# Nanobody substitutions against UPF0102 protein ENL50_10965

The target is UPF0102 protein ENL50_10965 from a Deltaproteobacteria bacterium.

Target sequence: MFFKQKLGEKGEKLARGYLRKKGYRILEERYRTRFGELDLICREGKTIIFVEVRARKLEDGIKVEESIRDRKIEHLVKSAQVWLGRKRLKGFKLRFDLISVNFAIHPPELVHYPGWIQSHLDL

Starting nanobody, numbered sequentially along the chain: QVQLVESGGGLVQAGGSLRLSCAASGFTSSILIMYWYRQAPGKEREWVAAIYTFIDKTEYADSVKGRFTISRDNAKNTVYLQMNSLKPEDTAVYYCYVQGLGTYWGQGTQVTVSA

Predicted complex (target, then binder):
Amino acid sequence: MFFKQKLGEKGEKLARGYLRKKGYRILEERYRTRFGELDLICREGKTIIFVEVRARKLEDGIKVEESIRDRKIEHLVKSAQVWLGRKRLKGFKLRFDLISVNFAIHPPELVHYPGWIQSHLDL
Amino acid sequence: QVQLVESGGGLVQAGGSLRLSCAASGFTSSILIMYWYRQAPGKEREWVAAIYTFIDKTEYADSVKGRFTISRDNAKNTVYLQMNSLKPEDTAVYYCYVQGLGTYWGQGTQVTVSA
Repeated sequence: MFFKQKLGEKGEKLARGYLRKKGYRILEERYRTRFGELDLICREGKTIIFVEVRARKLEDGIKVEESIRDRKIEHLVKSAQVWLGRKRLKGFKLRFDLISVNFAIHPPELVHYPGWIQSHLDL
Repeated sequence: QVQLVESGGGLVQAGGSLRLSCAASGFTSSILIMYWYRQAPGKEREWVAAIYTFIDKTEYADSVKGRFTISRDNAKNTVYLQMNSLKPEDTAVYYCYVQGLGTYWGQGTQVTVSA
């Protein structure tokens, strides 16, 4: 396993553990589509949650939630629609979450932003 | 306040056509998937068609493929169902269903296809 890949994998592992402790059921990990990759897809009750995980080690002043680009959000939504089309889930609410993991802090700081990505989908 | 308003239902003879509309208003966030469902008397509500708003993909139940077309207005949150070559077994209440931050059903519009 390459060292850079291990940081992203460590962040996703911490996020998965956190989500399971919150009572979320993990449905998919690293789901690939022609538009990109969904880091985690979860279920809580009647809500399907698409989770973007951003892991970093740098201590610069840029907040993770401020660094998400509109193009990345569009690709996440398109990928989610591919997954939803295969599952044909009715009656489920949909939510897009961000989880930030900062490895420059010990223990790593994990911050969960429920619904943060959805605020950028105003059409 | 979220509203789904269906229209276009009615009585038509077999072989005829109808166009259903569903206007969605009051949404504060993007609608991800818009659907048509139907429920015949004494039967369970069944999926008919879906349109995925970001990838421009449509899907149809096998029973309506080639006869029904789902589409949407590019400028508005309105979805249409063009129903051609109608059969008596298409008789049902047709429901609009929207999936996004929440789930919302319309009140339905009656379609009756006479032999």

All structures and binding effects here are computed, so experiments could show something different.

## CDR3 and CDR1

Grafting Gly100Pro and Gly102His onto the starting nanobody loosens its predicted grip on the target. Replacing these glycines probably restricts the shapes CDR3 can take, but neither design has a reliable binding pose, so contacts cannot explain the loss. The starting sequence stays.

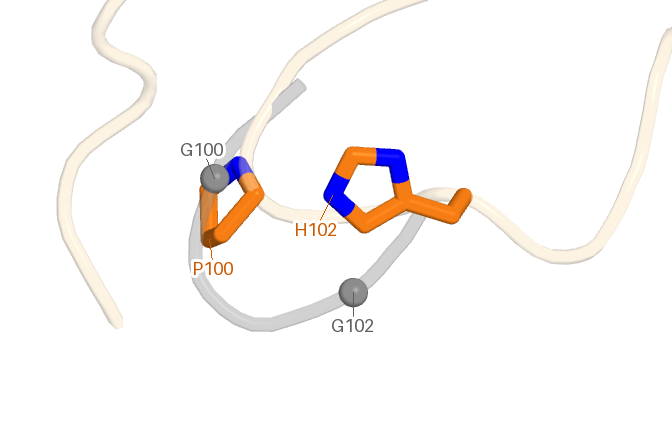
Gly100Pro and Gly102His, with the old binder overlaid on the new pose; old side chains are gray, new ones orange and target residues blue, though none is near enough to appear here. The close-ups each come from a single predicted structure, whose polar contacts are dashed; the discussion ignores those that don't recur across predictions.

As a result of Phe27Lys and Thr103Asn, predicted affinity increases greatly. A defined pose emerges, in which Lys27 in CDR1 forms a salt bridge with target Asp122. Asn103 in CDR3 hydrogen-bonds to the backbone of target Phe92 and rests against target Lys93. A positive charge suits a carboxylate and an amide suits exposed backbone, though either substitution could be responsible. Both are carried forward.

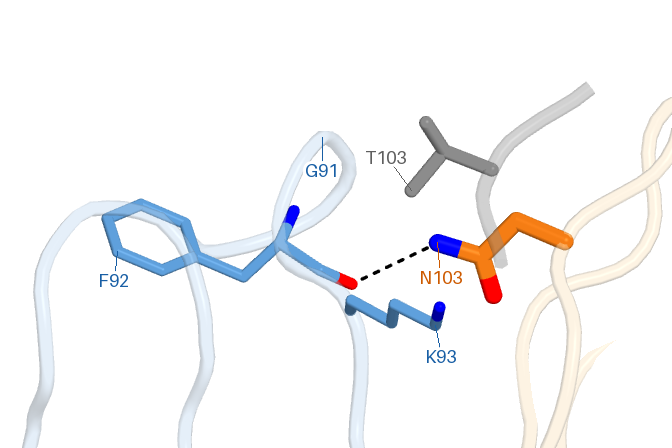
Thr103Asn beside target Gly91, Phe92 and Lys93.

In the Ser29Gly, Tyr35Ile variant, modelled recognition is far poorer than in the best design so far. Within CDR1, glycine removes the hydroxyl that bonds to the backbone of target Leu121, and isoleucine replaces the ring lying against target Lys90. Either loss could explain why the nanobody no longer docks convincingly.

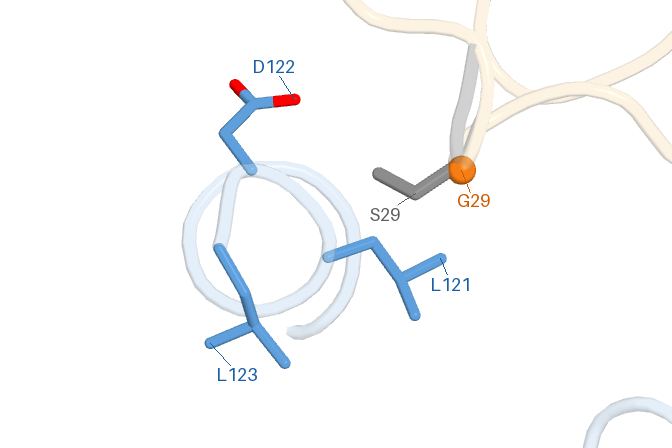
Ser29Gly overlaid on the earlier pose, with target Leu121, Asp122 and Leu123.

## CDR2 and the neighbouring loops

Adding Tyr35Phe and Thr53Asp to the best design so far sharply weakens its computed grip, and no dependable pose remains. Phenylalanine keeps the ring that meets target Lys90, dropping only the hydroxyl. In CDR2, Thr53 hydrogen-bonds to target Gln81, whereas aspartate brings a charge and normally cannot donate such a bond. That looks the harsher change, but the two are not tested apart.

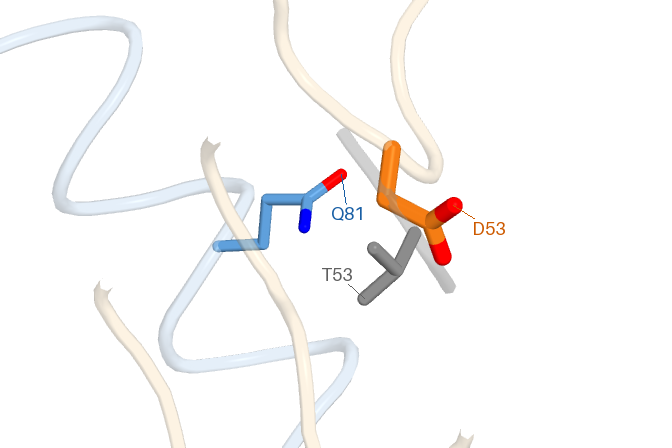
Thr53Asp with target Gln81.

With Thr53Val and Gln99Leu, expected affinity falls steeply. Valine has threonine's shape without the hydroxyl for target Gln81. Gln99 in CDR3 hydrogen-bonds to the target backbone at Leu89, Lys90 and Phe92 and sits against target Lys90 and Leu94, and leucine could replace only the packing. The model cannot place this variant reliably, suggesting that at least one of these sites needs its polar group.

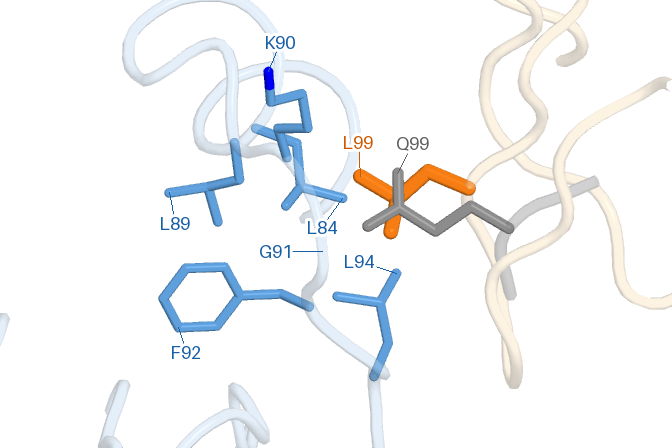
Gln99Leu among target Leu84, Leu89, Lys90, Gly91, Phe92 and Leu94.

The Tyr35Arg, Leu101Phe variant is predicted to recognise the target far less well, and its position is uncertain. Arginine would put a positive charge where Tyr35 leans on target Lys90. Leu101 in CDR3 nestles against target Phe96, Gln118 and Leu121, where a rigid ring might be too bulky.

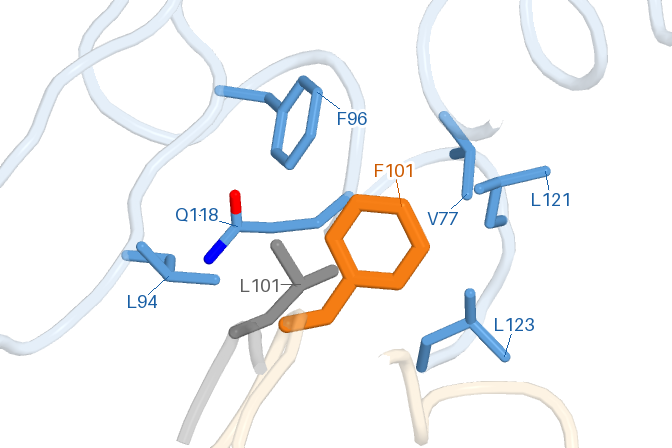
Leu101Phe with target residues including Leu94, Phe96, Gln118 and Leu121.

Introducing Ile55Gln and Leu101Gly greatly loosens the modelled grip and leaves no clear binding mode. Ile55 in CDR2 fits against target Phe35, Lys78, Gln81 and Val82, while its backbone bonds to that same Gln81. Glutamine is probably too polar for this partly greasy patch, and glycine at 101 gives up the side chain that reaches target Phe96.

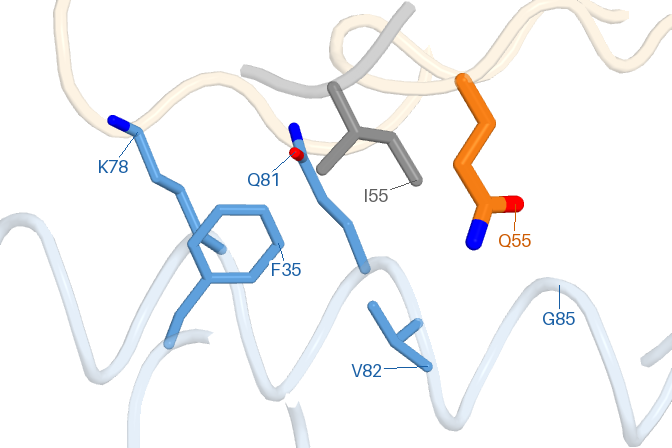
Ile55Gln with target Phe35, Lys78, Gln81, Val82 and Gly85.

As a result of Ser29Lys and Ile55Pro, computed affinity drops sharply, with no trustworthy pose. Lysine is probably too long to reproduce serine's bond to the backbone of target Leu121. Proline lacks both isoleucine's reach and a backbone NH, so it could disturb the packing and the hydrogen bonding around target Gln81.

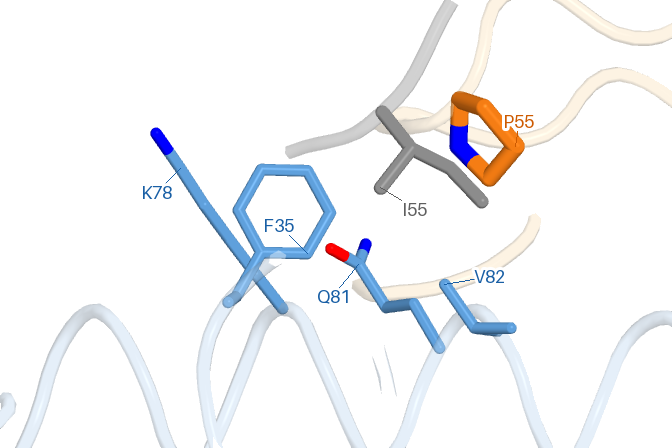
Ile55Pro with target Phe35, Lys78, Gln81 and Val82.

In the Tyr35Trp, Tyr97Ile variant, predicted recognition is much poorer and the docking is unresolved. Both tyrosines engage target Lys90, Tyr35 by packing and Tyr97, in CDR3, by a hydrogen bond to its backbone. Isoleucine's side chain cannot make that bond, and tryptophan may crowd the target loop.

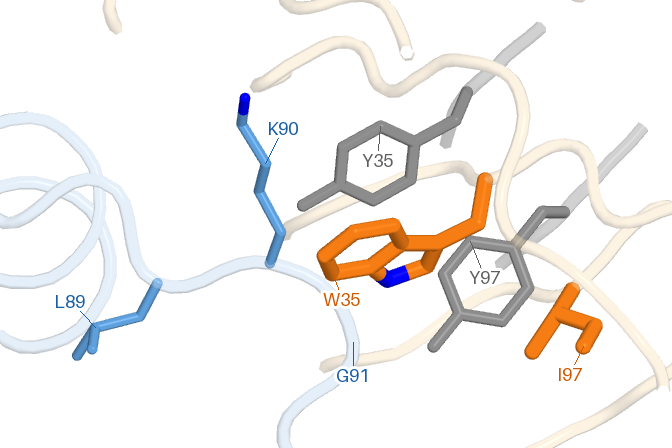
Tyr35Trp and Tyr97Ile beside target Leu89, Lys90 and Gly91.

Putting Ser29Lys and Tyr52Asp into the best design so far greatly weakens its expected hold. Besides losing the serine that bonds to target Leu121, the variant trades a CDR2 ring lying over target Gln81 and Gly85 for a small carboxylate. Glycine leaves an open stretch of helix surface that plausibly suits a ring better, though there is no settled pose to check this against.

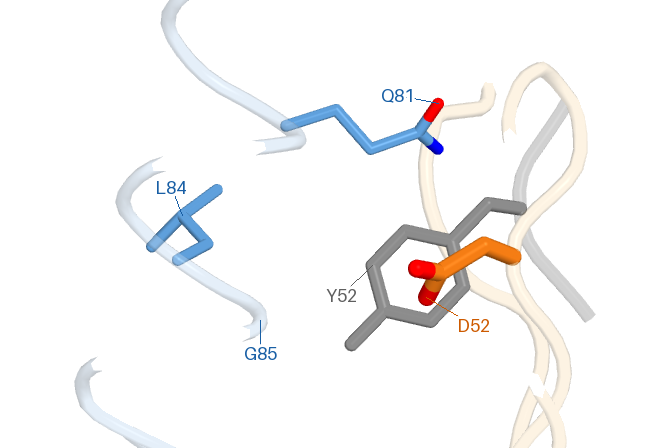
Tyr52Asp with target Gln81, Leu84 and Gly85.

With Ile55Pro and Leu101Lys, modelled affinity decreases severely and the binding arrangement becomes unclear. Proline again removes the branched side chain facing target Phe35 and Val82, while lysine would bring a charge near target Phe96. Since proline also appears in an earlier large loss, this says little about lysine itself.

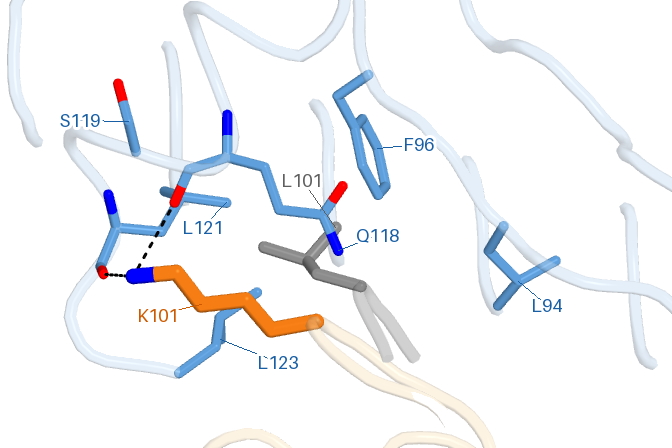
Leu101Lys with target residues including Leu94, Phe96, Gln118 and Leu121.

## The target's strands and adjacent helix

In the Tyr52Ser, Asn103Gln variant, computed recognition is poorer than in the best design so far. Ser52 still touches target Gln81 but no longer covers Gly85. Gln103 meets target Gly91 in place of Phe92 and Lys93. The pose shifts, costing the contacts of binder Tyr35 and Tyr97 with target Lys90 and the bond from Ile55's backbone to target Gln81. Local changes in size can apparently unseat contacts across the interface.

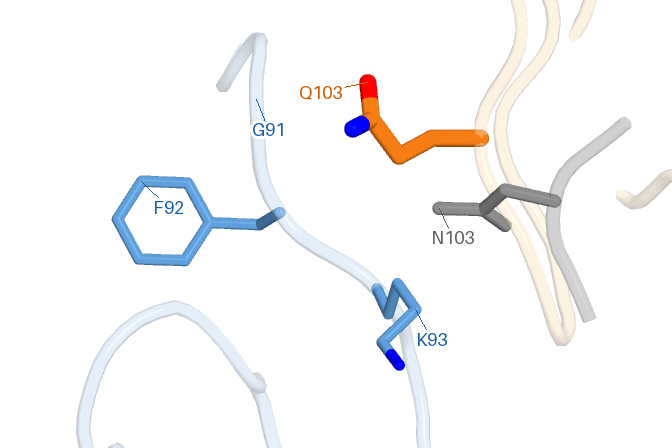
Asn103Gln beside target Gly91, Phe92 and Lys93.

Grafting on Lys27Glu and Leu101Thr leaves the predicted grip about unchanged. The salt bridge to target Asp122 disappears, and Thr101 keeps target Gln118 while losing Phe96 and Leu121. Binder Ser29 also loses its bond to target Leu121. New contacts may compensate: binder Ser29 and Phe54 meet target Leu123, and Asn103 bonds to the backbone of target Gly91. Neither the salt bridge nor Leu101 seems indispensable, but the variant is not adopted.

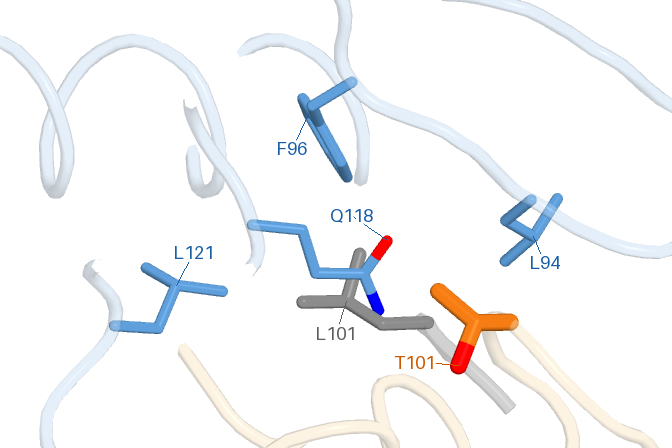
Leu101Thr with target Leu94, Phe96, Gln118 and Leu121.

As a result of Leu32Phe and Asn103Ile, expected affinity rises greatly. Phe32 in CDR1 keeps leucine's partners, target Val77, Leu94 and Phe96, and its backbone still bonds to target Gln81. The larger ring may fill this hydrophobic patch better. Ile103 stays against target Lys93 but gives up the hydrogen bond to Phe92. Binder Gln99 also loses touch with target Leu94, as does Leu101 with target Leu121, so the contacts alone do not explain the gain. Both substitutions are kept.

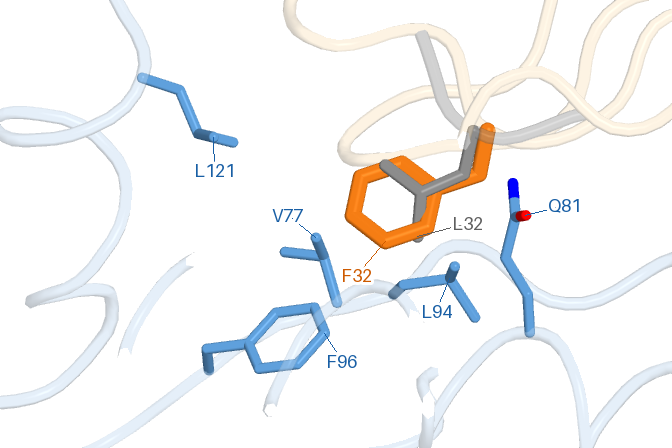
Leu32Phe among target Val77, Gln81, Leu94, Phe96 and Leu121.

In the Ile33Val, Phe54Leu variant, modelled recognition improves over the best design so far. Val33 in CDR1 only grazes target Leu84, which isoleucine contacts more fully. Leu54 in CDR2 keeps target Val77 and moves its other packing from target Gln81 to Lys78, while its backbone still bonds to Gln81. Binder Phe32 now also presses against target Gln81, and Leu101 reaches target Ile117. The smaller side chains perhaps let their neighbours settle closer, and both are carried forward.

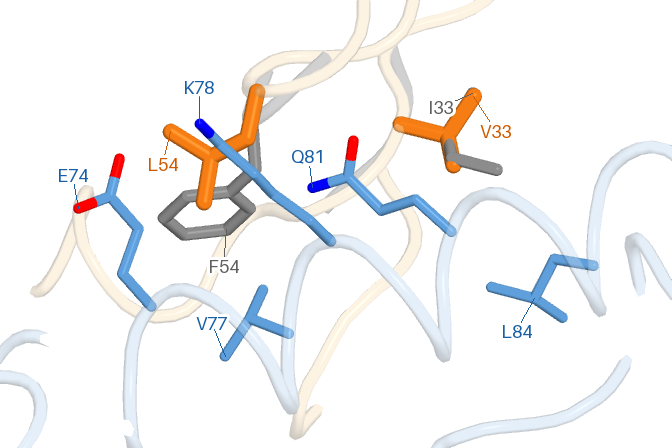
Phe54Leu and Ile33Val with target Glu74, Val77, Lys78, Gln81 and Leu84.

## Around target Lys90 and Gln81

Adding Lys27Glu and Tyr97Lys sharply loosens the computed grip, leaving no credible pose. By now Lys27 merely brushes target Gln118, and glutamate is tolerated there in an earlier pairing. Suspicion therefore falls on Tyr97Lys, which replaces a ring that both leans on target Lys90 and bonds to its backbone with a potentially repulsive charge.

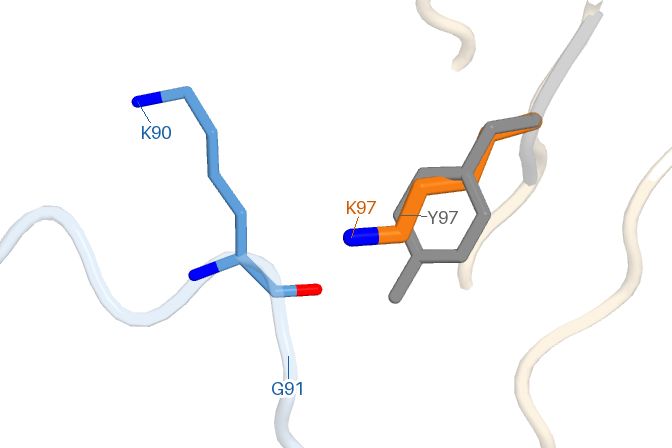
Tyr97Lys overlaid on the earlier pose, with target Lys90 and Gly91.

With Tyr52Asp and Thr53Leu, predicted affinity falls steeply, and the model finds no convincing placement. CDR2 loses the ring covering target Gln81 and Gly85 together with the hydroxyl that bonds to Gln81. Both probably help seat the loop on the helix, though their shares cannot be separated.

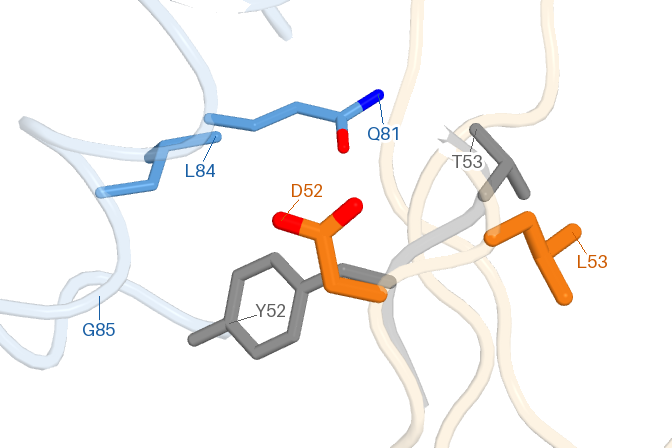
Tyr52Asp and Thr53Leu overlaid on the earlier pose, with target Gln81, Leu84 and Gly85.

In the Ile55Pro, Tyr97Phe variant, expected recognition is far poorer. Isoleucine's broad contact shrinks to proline's glancing touch on target Val82. Phe97, lacking the hydroxyl, loses the bond to target Lys90 and lies against Gly91. Binder Phe32 and Val33 gain contact with target Leu84, and Leu54 with target Phe35. However, target Gln81 loses its hydrogen bonds with binder Phe32 and Thr53 and its packing with Tyr52. The added hydrophobic contact apparently cannot offset these losses.

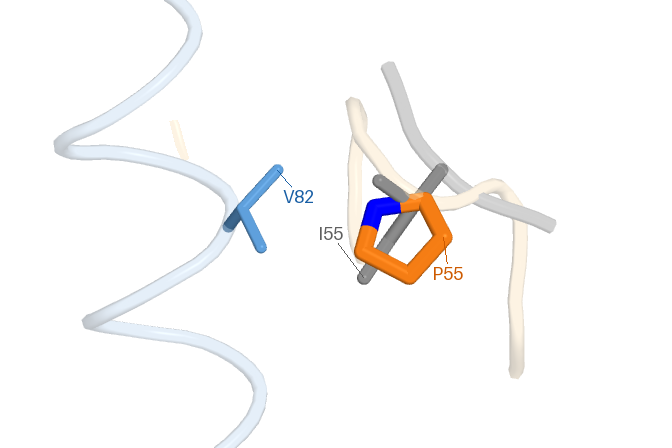
Ile55Pro near target Val82, with the old binder overlaid on the new pose.

Grafting Leu54Glu and Gly100Asn onto the best design so far greatly weakens its modelled hold, and the pose becomes unreliable. Glutamate would put a charge against target Val77, which nearby Lys78 may not make up for. Gly100 pairs backbone to backbone with target Leu94, a close approach that a side chain could obstruct.

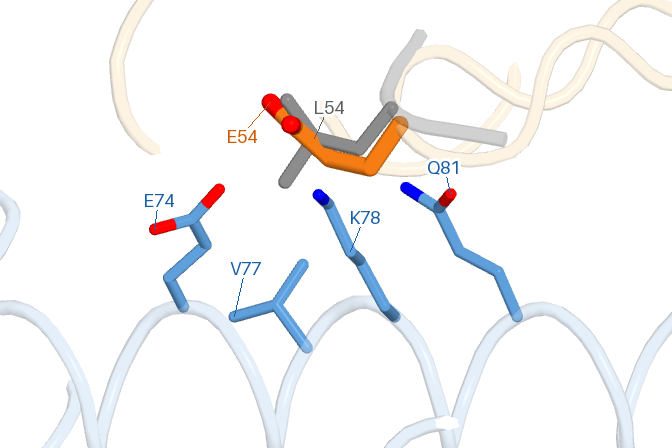
Leu54Glu with target Glu74, Val77, Lys78 and Gln81.

## The interface as a whole

The best design overall carries Phe27Lys, Leu32Phe, Ile33Val, Phe54Leu and Thr103Ile, and is predicted to bind far better than the start.

Final sequence: QVQLVESGGGLVQAGGSLRLSCAASGKTSSIFVMYWYRQAPGKEREWVAAIYTLIDKTEYADSVKGRFTISRDNAKNTVYLQMNSLKPEDTAVYYCYVQGLGIYWGQGTQVTVSA

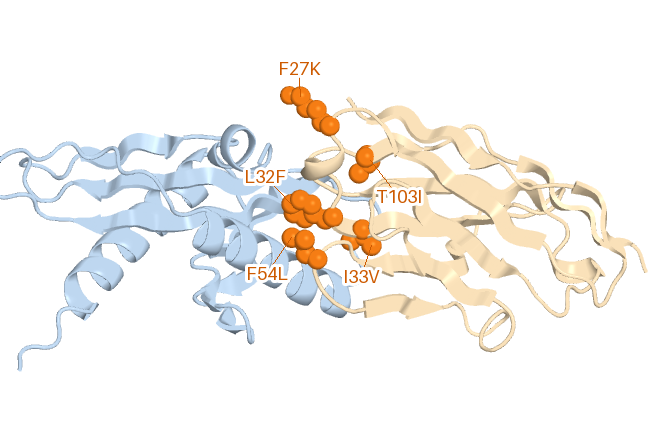
The final complex, with the target pale blue, the binder pale orange and side chains that differ from the start as orange spheres.

The predictions favor a binder that holds both the target helix around Gln81 and the loop around Lys90. Because every variant changes two residues, the preferences at single positions are inferences.

On the helix, target Gln81 takes hydrogen bonds from binder Thr53 and the backbones of residues 32, 54 and 55. Around these, the favored binder has a ring at 52, leucine at 54, isoleucine at 55, and phenylalanine at 32 facing target Val77, Leu94 and Phe96.

At the loop, binder Tyr35, Tyr97 and framework Trp47 supply aromatic surfaces for target Lys90, while Tyr97 and Gln99 offer polar groups to the target backbone. Along the adjoining strands, the predictions favor glycine at binder position 100 and aliphatic residues at 101 and 103, although threonine at 101 and asparagine at 103 are workable. At the edge, a small hydroxyl appears to suit position 29, which ends up bonded to target Asp122, while the charge at 27 seems negotiable.

The predictions argue against proline at 55, charges at 35, 52, 53, 54 or 97, and removing the hydrogen-bonding groups at 53, 97 or 99.